The surface this antibody covers on acetyl-CoA carboxylase from Lactobacillus paracollinoides consists of two helical stretches, the loops beside them and a little neighboring strand. It mixes hydrophobic side chains with polar and charged ones.

The target sequence is: MTKDVQLILERLQPFFKQRSQTRYWLQITDNHYGQTYNVFFNYQRKWHRLKSQPLHTLNTYNLADLEAIVTELQTLTKLTIDYVGFGEQVWPNRQQRIQRKPHGYE

The starting antibody Fv is: VH: EVQLVQSGAEVKKPGASVKVSCKASGYTFTGYIAHWVRQAPGQGLEWIGGIEFKNGNTYYRRKFQGRVTMTADTSTSTVYMELSSLRSEDTAVYYCARSLAPHPNFILKIQYWGQGTLVTVSS VL: DVQVTQSPSSLSASVGDRVTITCRSSQSLLDSSGSNVLSWYLHKPGKAPQLLIYDASKRASGVPDRFSGSGSGTDFTLTISSLQPEDFATYYCLQLVQLPFTFGQGTKVEIK

Predicted structure:
């Protein structure tokens, strides 16, 4: 387990509480101006505003390193990962687009 | 890299106790269960129990309840399994292993294993 | 307790053969998230068990793609598409859905 993944998992665990009608997911942002990748734990109770908790800022600003971290994290957690600020960027090894286009905006 | 190193082989007489250690090295994520699994000669793998590293909560298979004690030392990243009232049937290789603690949002898999510790119980 | 039964208990095969091992559970191994919490292990004498498959069908890191897992609920299969010399070993399924966690009895794969 890489150091970044261990820190994400360590900081994630206190927020795991079983709440009814609540959606949980991870969000990774590309802060282009700050040159950082930032990981958040998001949760939203049905009909309520989104809550967002910062977990970790990666020790690297390199897309291949981010890809390796995400790949490892996906073998350890079932949480979906949303991506913000990546535009049309693609994963260097998977060759898939990182950020999904918004549904139905065509 | 995570590495699990167990204490060395032991020879015991019936009625004695044995305490096997398992020390983790590398980064120490604390939200895990340390598992203990054994294999007696000519037999399959048998789950003995586990200990949640962070809070010390233990889970024992009923067969071992009352004879097994699992403990964790957070300061040294070491877990222990003590098996008392040893019988010849307890002769086995004992493995420690690690998974994330069970949670609906975690993937439960036992990925990291120690090298094994042979415990021989003979008169 | 959840009982897990493997079949066959042993088999003889040659390098290049397709090998299929089954694991049947006394209860469903689906968890609340819809995952089948069943793992497959390879075990050789003198070595630690090696994780091959988790969540019934997901290959562990570094495991060759000739290993595949399938099944759902109570019936699960490990398939080795083309047996290699290093694959002669004993294979175990393990359920991780309910305490106590339980292994199957094992399937010994021997050279013919």

Binder residues carry HC or LC for the heavy or light chain, unlabeled residues belong to the target, and numbering is sequential along each chain. All structures and binding effects here are computed, not measured in a laboratory. Each trial mutates the best design so far, called the template.

Trial 1 combines HC G31E, F106S and I107L, and is computed to be strongly unfavorable. In the template, HC Phe106 rests against Leu9, Gln13, Phe16 and Thr77, while HC Ile107 lies along Thr75 through Lys78. The variant cannot be placed reliably. Trading a large ring for polar serine plausibly costs packing, but the other mutations may contribute.

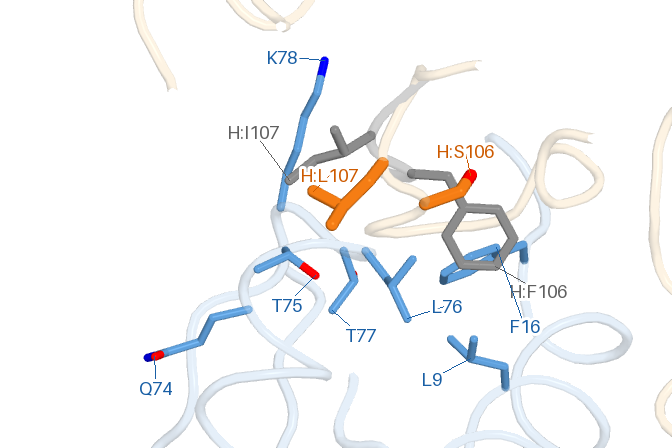
HC F106S and I107L are overlaid on the template's pose near Leu9, Phe16 and Leu76, with old side chains gray, new ones orange and target residues blue. Only one of the repeated predictions is pictured each time, with dashes for its possible hydrogen bonds; the discussion ignores those that don't recur across predictions.

In trial 2, HC F106L with I107V is computed to be favorable and becomes the template. HC Leu106 keeps Phe16 and Thr77 but gives up Leu9 and Gln13. HC Val107 retains the earlier packing and the backbone hydrogen bond to Leu76. Smaller hydrophobic residues seem to fit here, though the contacts do not explain the gain.

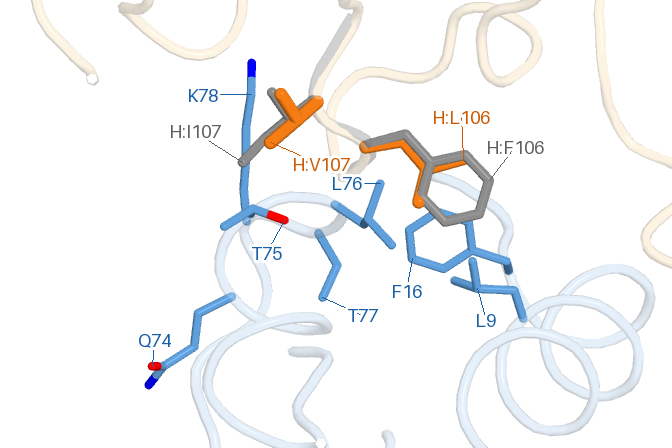
HC F106L and I107V appear with Leu9, Phe16 and Gln74 through Lys78.

Trial 3 introduces HC T28E, HC Y112R and LC S35N, and the computed effect is strongly unfavorable. HC Glu28 loses threonine's hydrogen bonds to Gln6, and neighboring backbone bonds to Gln6 also vanish. HC Arg112 drops the bond to Met1, and LC Asn35 touches Lys78 without bonding. New contacts from HC Tyr27 apparently cannot offset these polar losses.

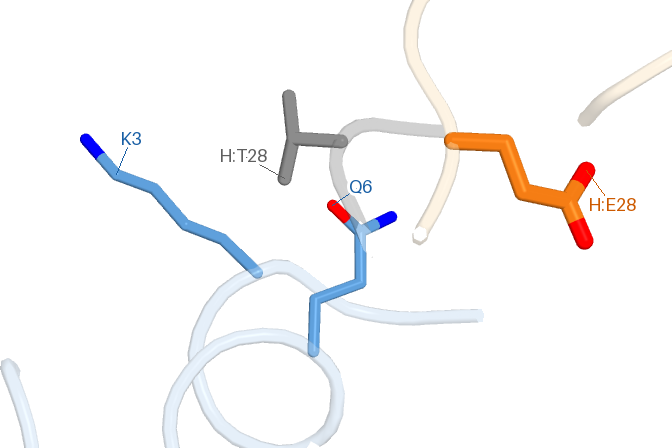
HC T28E is shown beside Lys3 and Gln6.

HC H103G and L106I, in trial 4, are computed to be unfavorable. Both original side chains lean on Phe16, and neither replacement does. Glycine has no side chain and isoleucine branches closer to the backbone than leucine, so the loop probably covers this ring less well.

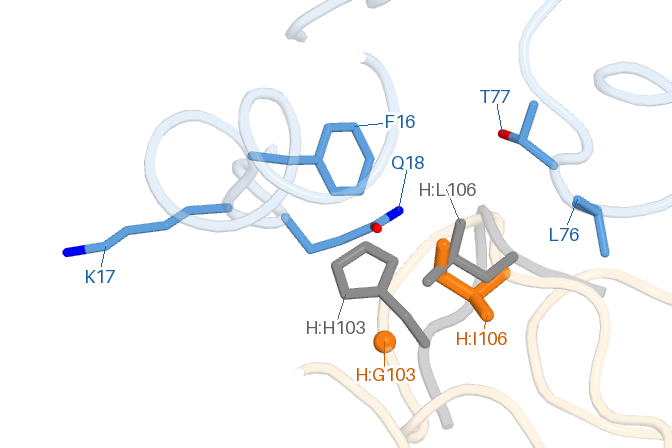
HC H103G and L106I appear near Phe16, Leu76 and Thr77.

Trial 5 pairs HC N105G with LC S33D, a combination computed to be very unfavorable. In the template, HC Asn105 contacts Phe16 and Leu79 while its backbone bonds to Thr77 and Lys78, and LC Ser33 bonds to Lys78. No dependable arrangement emerges for the variant. Glycine may loosen the loop, but its effect is not isolated.

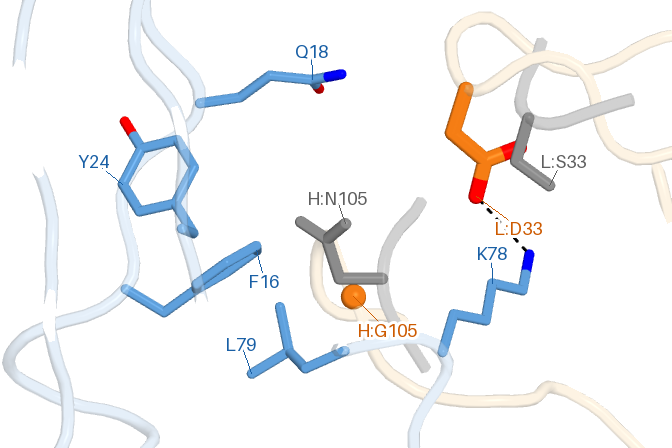
HC N105G and LC S33D are drawn with Phe16, Lys78 and Leu79.

For trial 6, HC K109T plus LC S35Q, the computed result is unfavorable. HC Lys109 hydrogen bonds to Thr75, including its backbone, and threonine is presumably too short to reach. LC Gln35 also exchanges a hydrogen bond to Lys78 for simple packing.

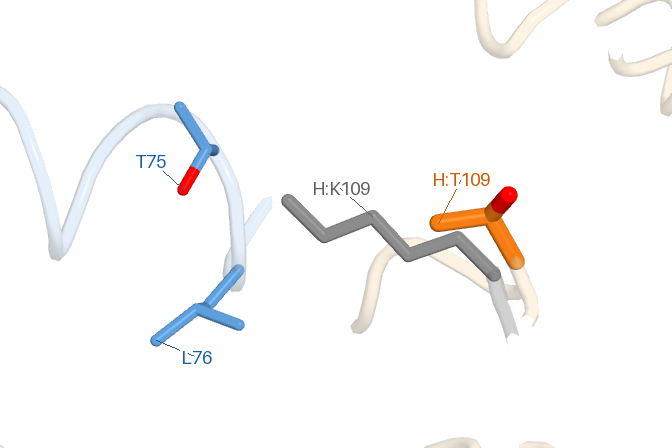
HC K109T is shown with Thr75 and Leu76.

Trial 7 makes HC F29Y and N105F, which are computed to be favorable and are carried forward. HC Tyr29 still lies against Met1, Leu9 and Glu10, and now hydrogen bonds to Gln13. HC Phe105 preserves the backbone bonds and Leu79 contact, leaving Phe16 to reach Phe15, Gln18, Tyr24 and Phe41. A ring likely suits this largely aromatic pocket, though either mutation could supply the gain.

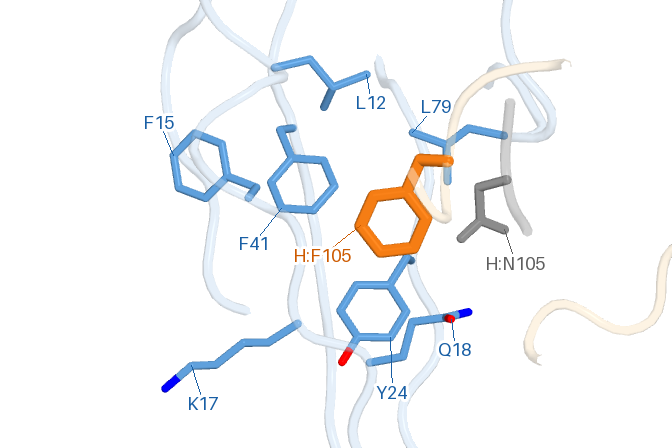
HC N105F appears among Phe15, Gln18, Tyr24, Phe41 and Leu79.

The trial 8 set, HC L100I, HC F105S and LC Y54S, is computed to be strongly unfavorable. HC Ser105 keeps the backbone bonds but loses Phe15, Gln18, Tyr24 and Phe41, suggesting that those bonds cannot substitute for a filled pocket. HC Ile100 also trades Leu76 for Met1, and LC Ser54 loses a marginal contact with Thr75.

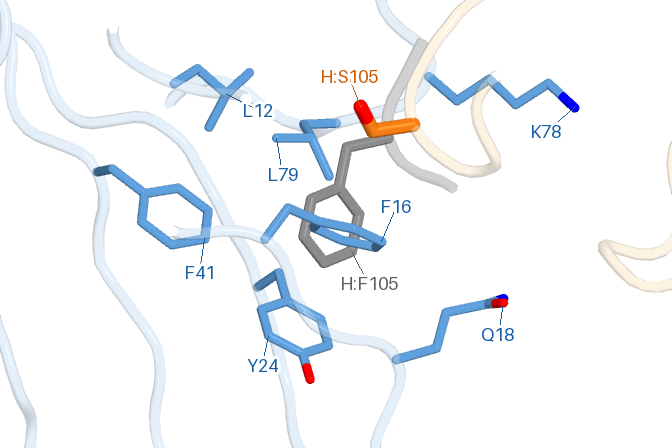
HC F105S is drawn near Phe16, Tyr24, Phe41 and Leu79.

Trial 9 applies HC P102L, F105N and V107I, with a strongly unfavorable computed outcome. HC Asn105 holds the backbone bonds, but its packing shrinks to Leu79. HC position 102 makes no lasting contact either way, and HC Ile107 adds Thr75 and Lys78. The missing ring is the likeliest cause, although removing proline could also alter the loop.

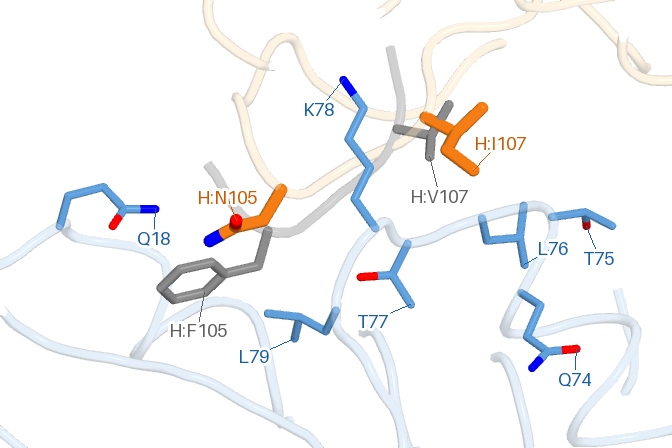
HC F105N and V107I appear with Gln18 and Gln74 through Leu79.

In trial 10, HC Y29K and F105Y are computed to be very unfavorable. HC Tyr105 stays against Tyr24, Phe41 and Leu79, whereas HC Lys29 only grazes Gln6 and Glu10, surrendering tyrosine's packing and its Gln13 bond. That points toward HC position 29, without excluding a cost for putting a hydroxyl in the pocket.

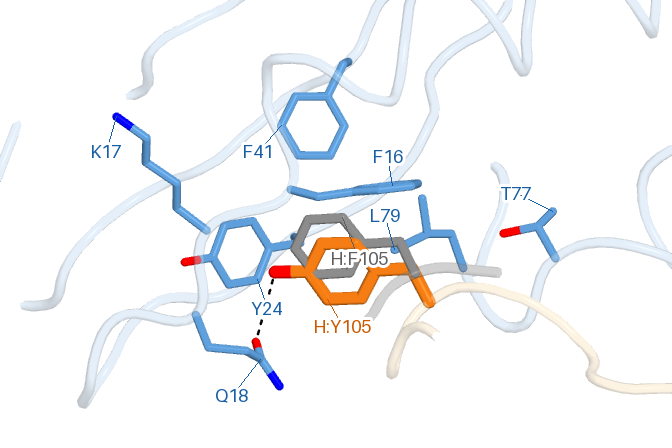
HC F105Y is shown among Phe16, Tyr24, Phe41 and Leu79.

Trial 11, HC Y29H with LC S35W, is computed to be roughly neutral, so the template stays. HC His29 retains only Met1 and Gln6, while LC Trp35 settles against Lys78, which serine was just brushing. A loss and a gain may be canceling.

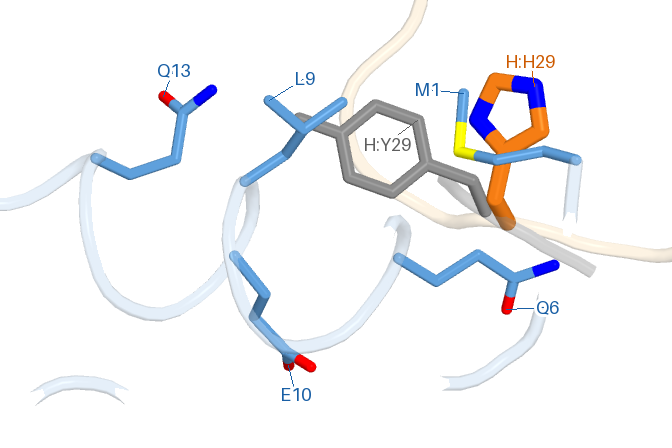
HC Y29H appears beside Met1, Gln6, Leu9, Glu10 and Gln13.

Trial 12 brings HC E52D, K54R and V107I, which are computed to be favorable and enter the template. HC Arg54 forms a salt bridge with Glu10 where lysine had no stable contact. HC Ile107, slightly larger than valine, extends its packing to Thr75 and Lys78. Either could explain the gain, while HC position 52 stays off the target.

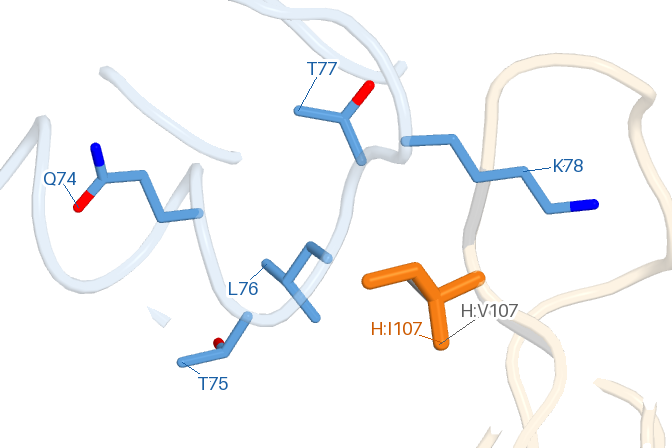
HC V107I is drawn along Gln74 through Lys78.

With HC Y27W and LC S35N, trial 13 is computed to be about neutral and is not kept. HC Trp27 meets Met1 as tyrosine did, so the larger ring appears to add little. LC Asn35 remains at the fringe of Lys78, and LC Ser33 loses its bond to that lysine without evident cost.

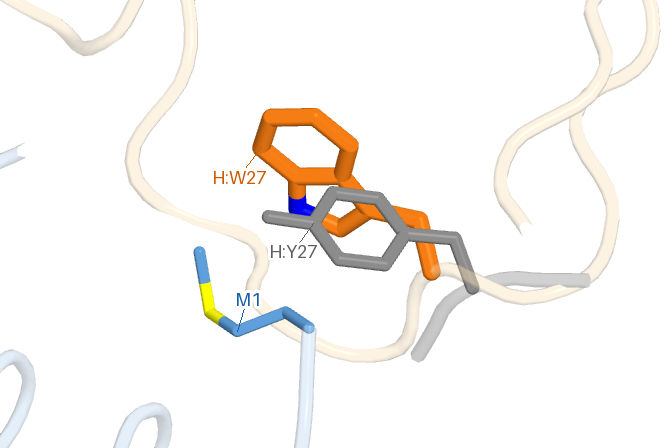
HC Y27W is shown next to Met1.

Trial 14 tests HC Y27I and T28D, and the computed effect is essentially neutral, leaving the template unchanged. HC Ile27 maintains the Met1 contact, which apparently needs no ring. HC Asp28 loses the hydrogen bond to Gln6, suggesting that this bond alone matters little here.

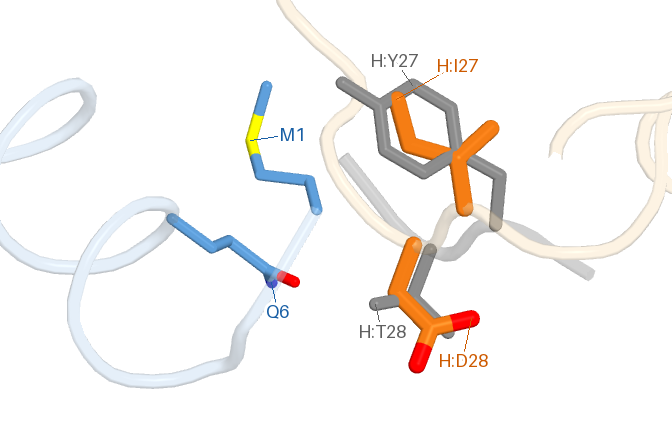
HC Y27I and T28D appear with Met1 and Gln6.

HC I33T and LC Q98K, in trial 15, are computed to make little difference and are not adopted. Neither position engages the target consistently before or after, which probably explains the tolerance.

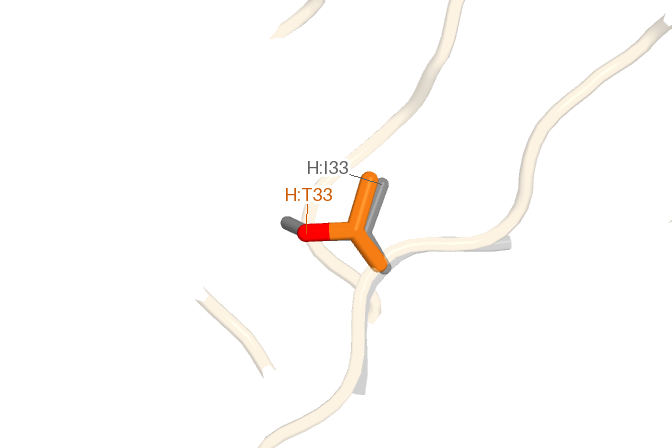
HC I33T is shown with no target residue close enough to draw.

Trial 16 combines HC Y29R and I107L, and is computed to be strongly unfavorable. HC Arg29 loses all of tyrosine's contacts, echoing lysine and suggesting that a flexible charged chain poorly replaces the ring. HC Leu107 keeps isoleucine's contacts, but HC Leu100 slips off Leu76, so the cost may be shared.

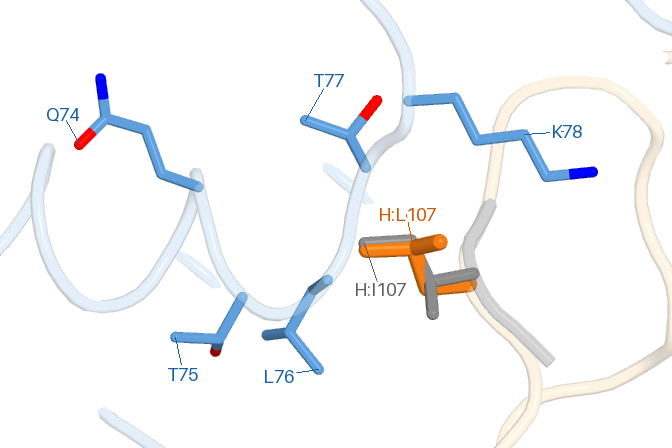
HC I107L is drawn beside Gln74 through Lys78.

In trial 17, HC Y29A with LC S33N is computed to be unfavorable. HC Ala29 merely skims Gln6 and Glu10, presumably being too small to cover the helix. LC Asn33 bonds to Gln18 instead of Lys78, while LC Ser32 loses its own Gln18 bond.

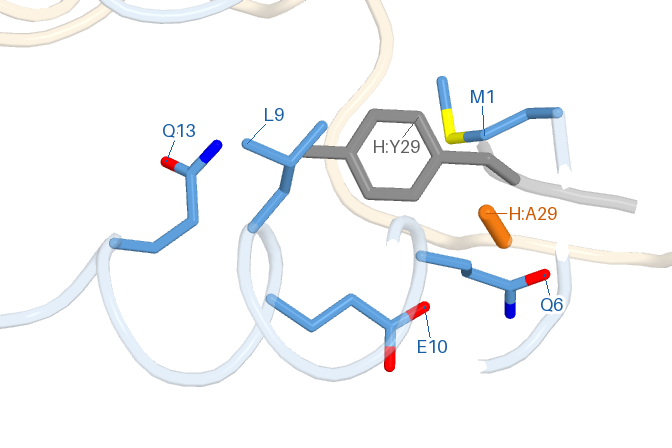
HC Y29A appears near Met1, Gln6, Leu9, Glu10 and Gln13.

The best design is the template from trial 12, computed to be far more favorable than the start, with a confidently predicted interface. It carries HC F29Y, E52D, K54R, N105F and F106L, with HC position 107 back at isoleucine.

Its sequence is: VH: EVQLVQSGAEVKKPGASVKVSCKASGYTYTGYIAHWVRQAPGQGLEWIGGIDFRNGNTYYRRKFQGRVTMTADTSTSTVYMELSSLRSEDTAVYYCARSLAPHPFLILKIQYWGQGTLVTVSS VL: DVQVTQSPSSLSASVGDRVTITCRSSQSLLDSSGSNVLSWYLHKPGKAPQLLIYDASKRASGVPDRFSGSGSGTDFTLTISSLQPEDFATYYCLQLVQLPFTFGQGTKVEIK

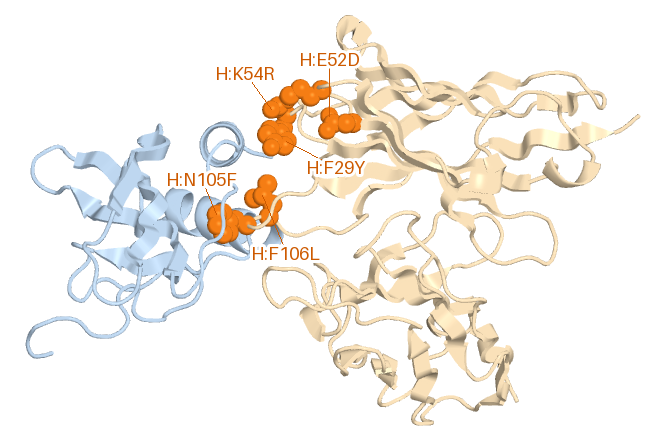
The whole final complex shows the target in pale blue, the binder in pale orange and side chains that differ from the start as orange spheres.

Against this target, the predictions favor two aromatic anchors, with the caution that every mutation was tested alongside others. HC Phe105 fills the pocket formed by Phe15, Tyr24, Phe41 and Leu79, and HC Tyr29 covers the helix around Leu9 while bonding to Gln13. Hydrophobic HC Leu106 and Ile107 support them, with the backbone of HC positions 105 and 107 bonding along Leu76 through Lys78. The preferred design also has HC His103 against Phe16, HC Arg54 paired with Glu10, HC Lys109 reaching Thr75 and LC Asp31 paired with Lys78.

HC positions 27 and 33 and LC position 98 appear tolerant. The predictions argue against alanine or long positive side chains at HC 29, small residues at HC 105, serine at HC 106, and shortening HC His103 or HC Lys109.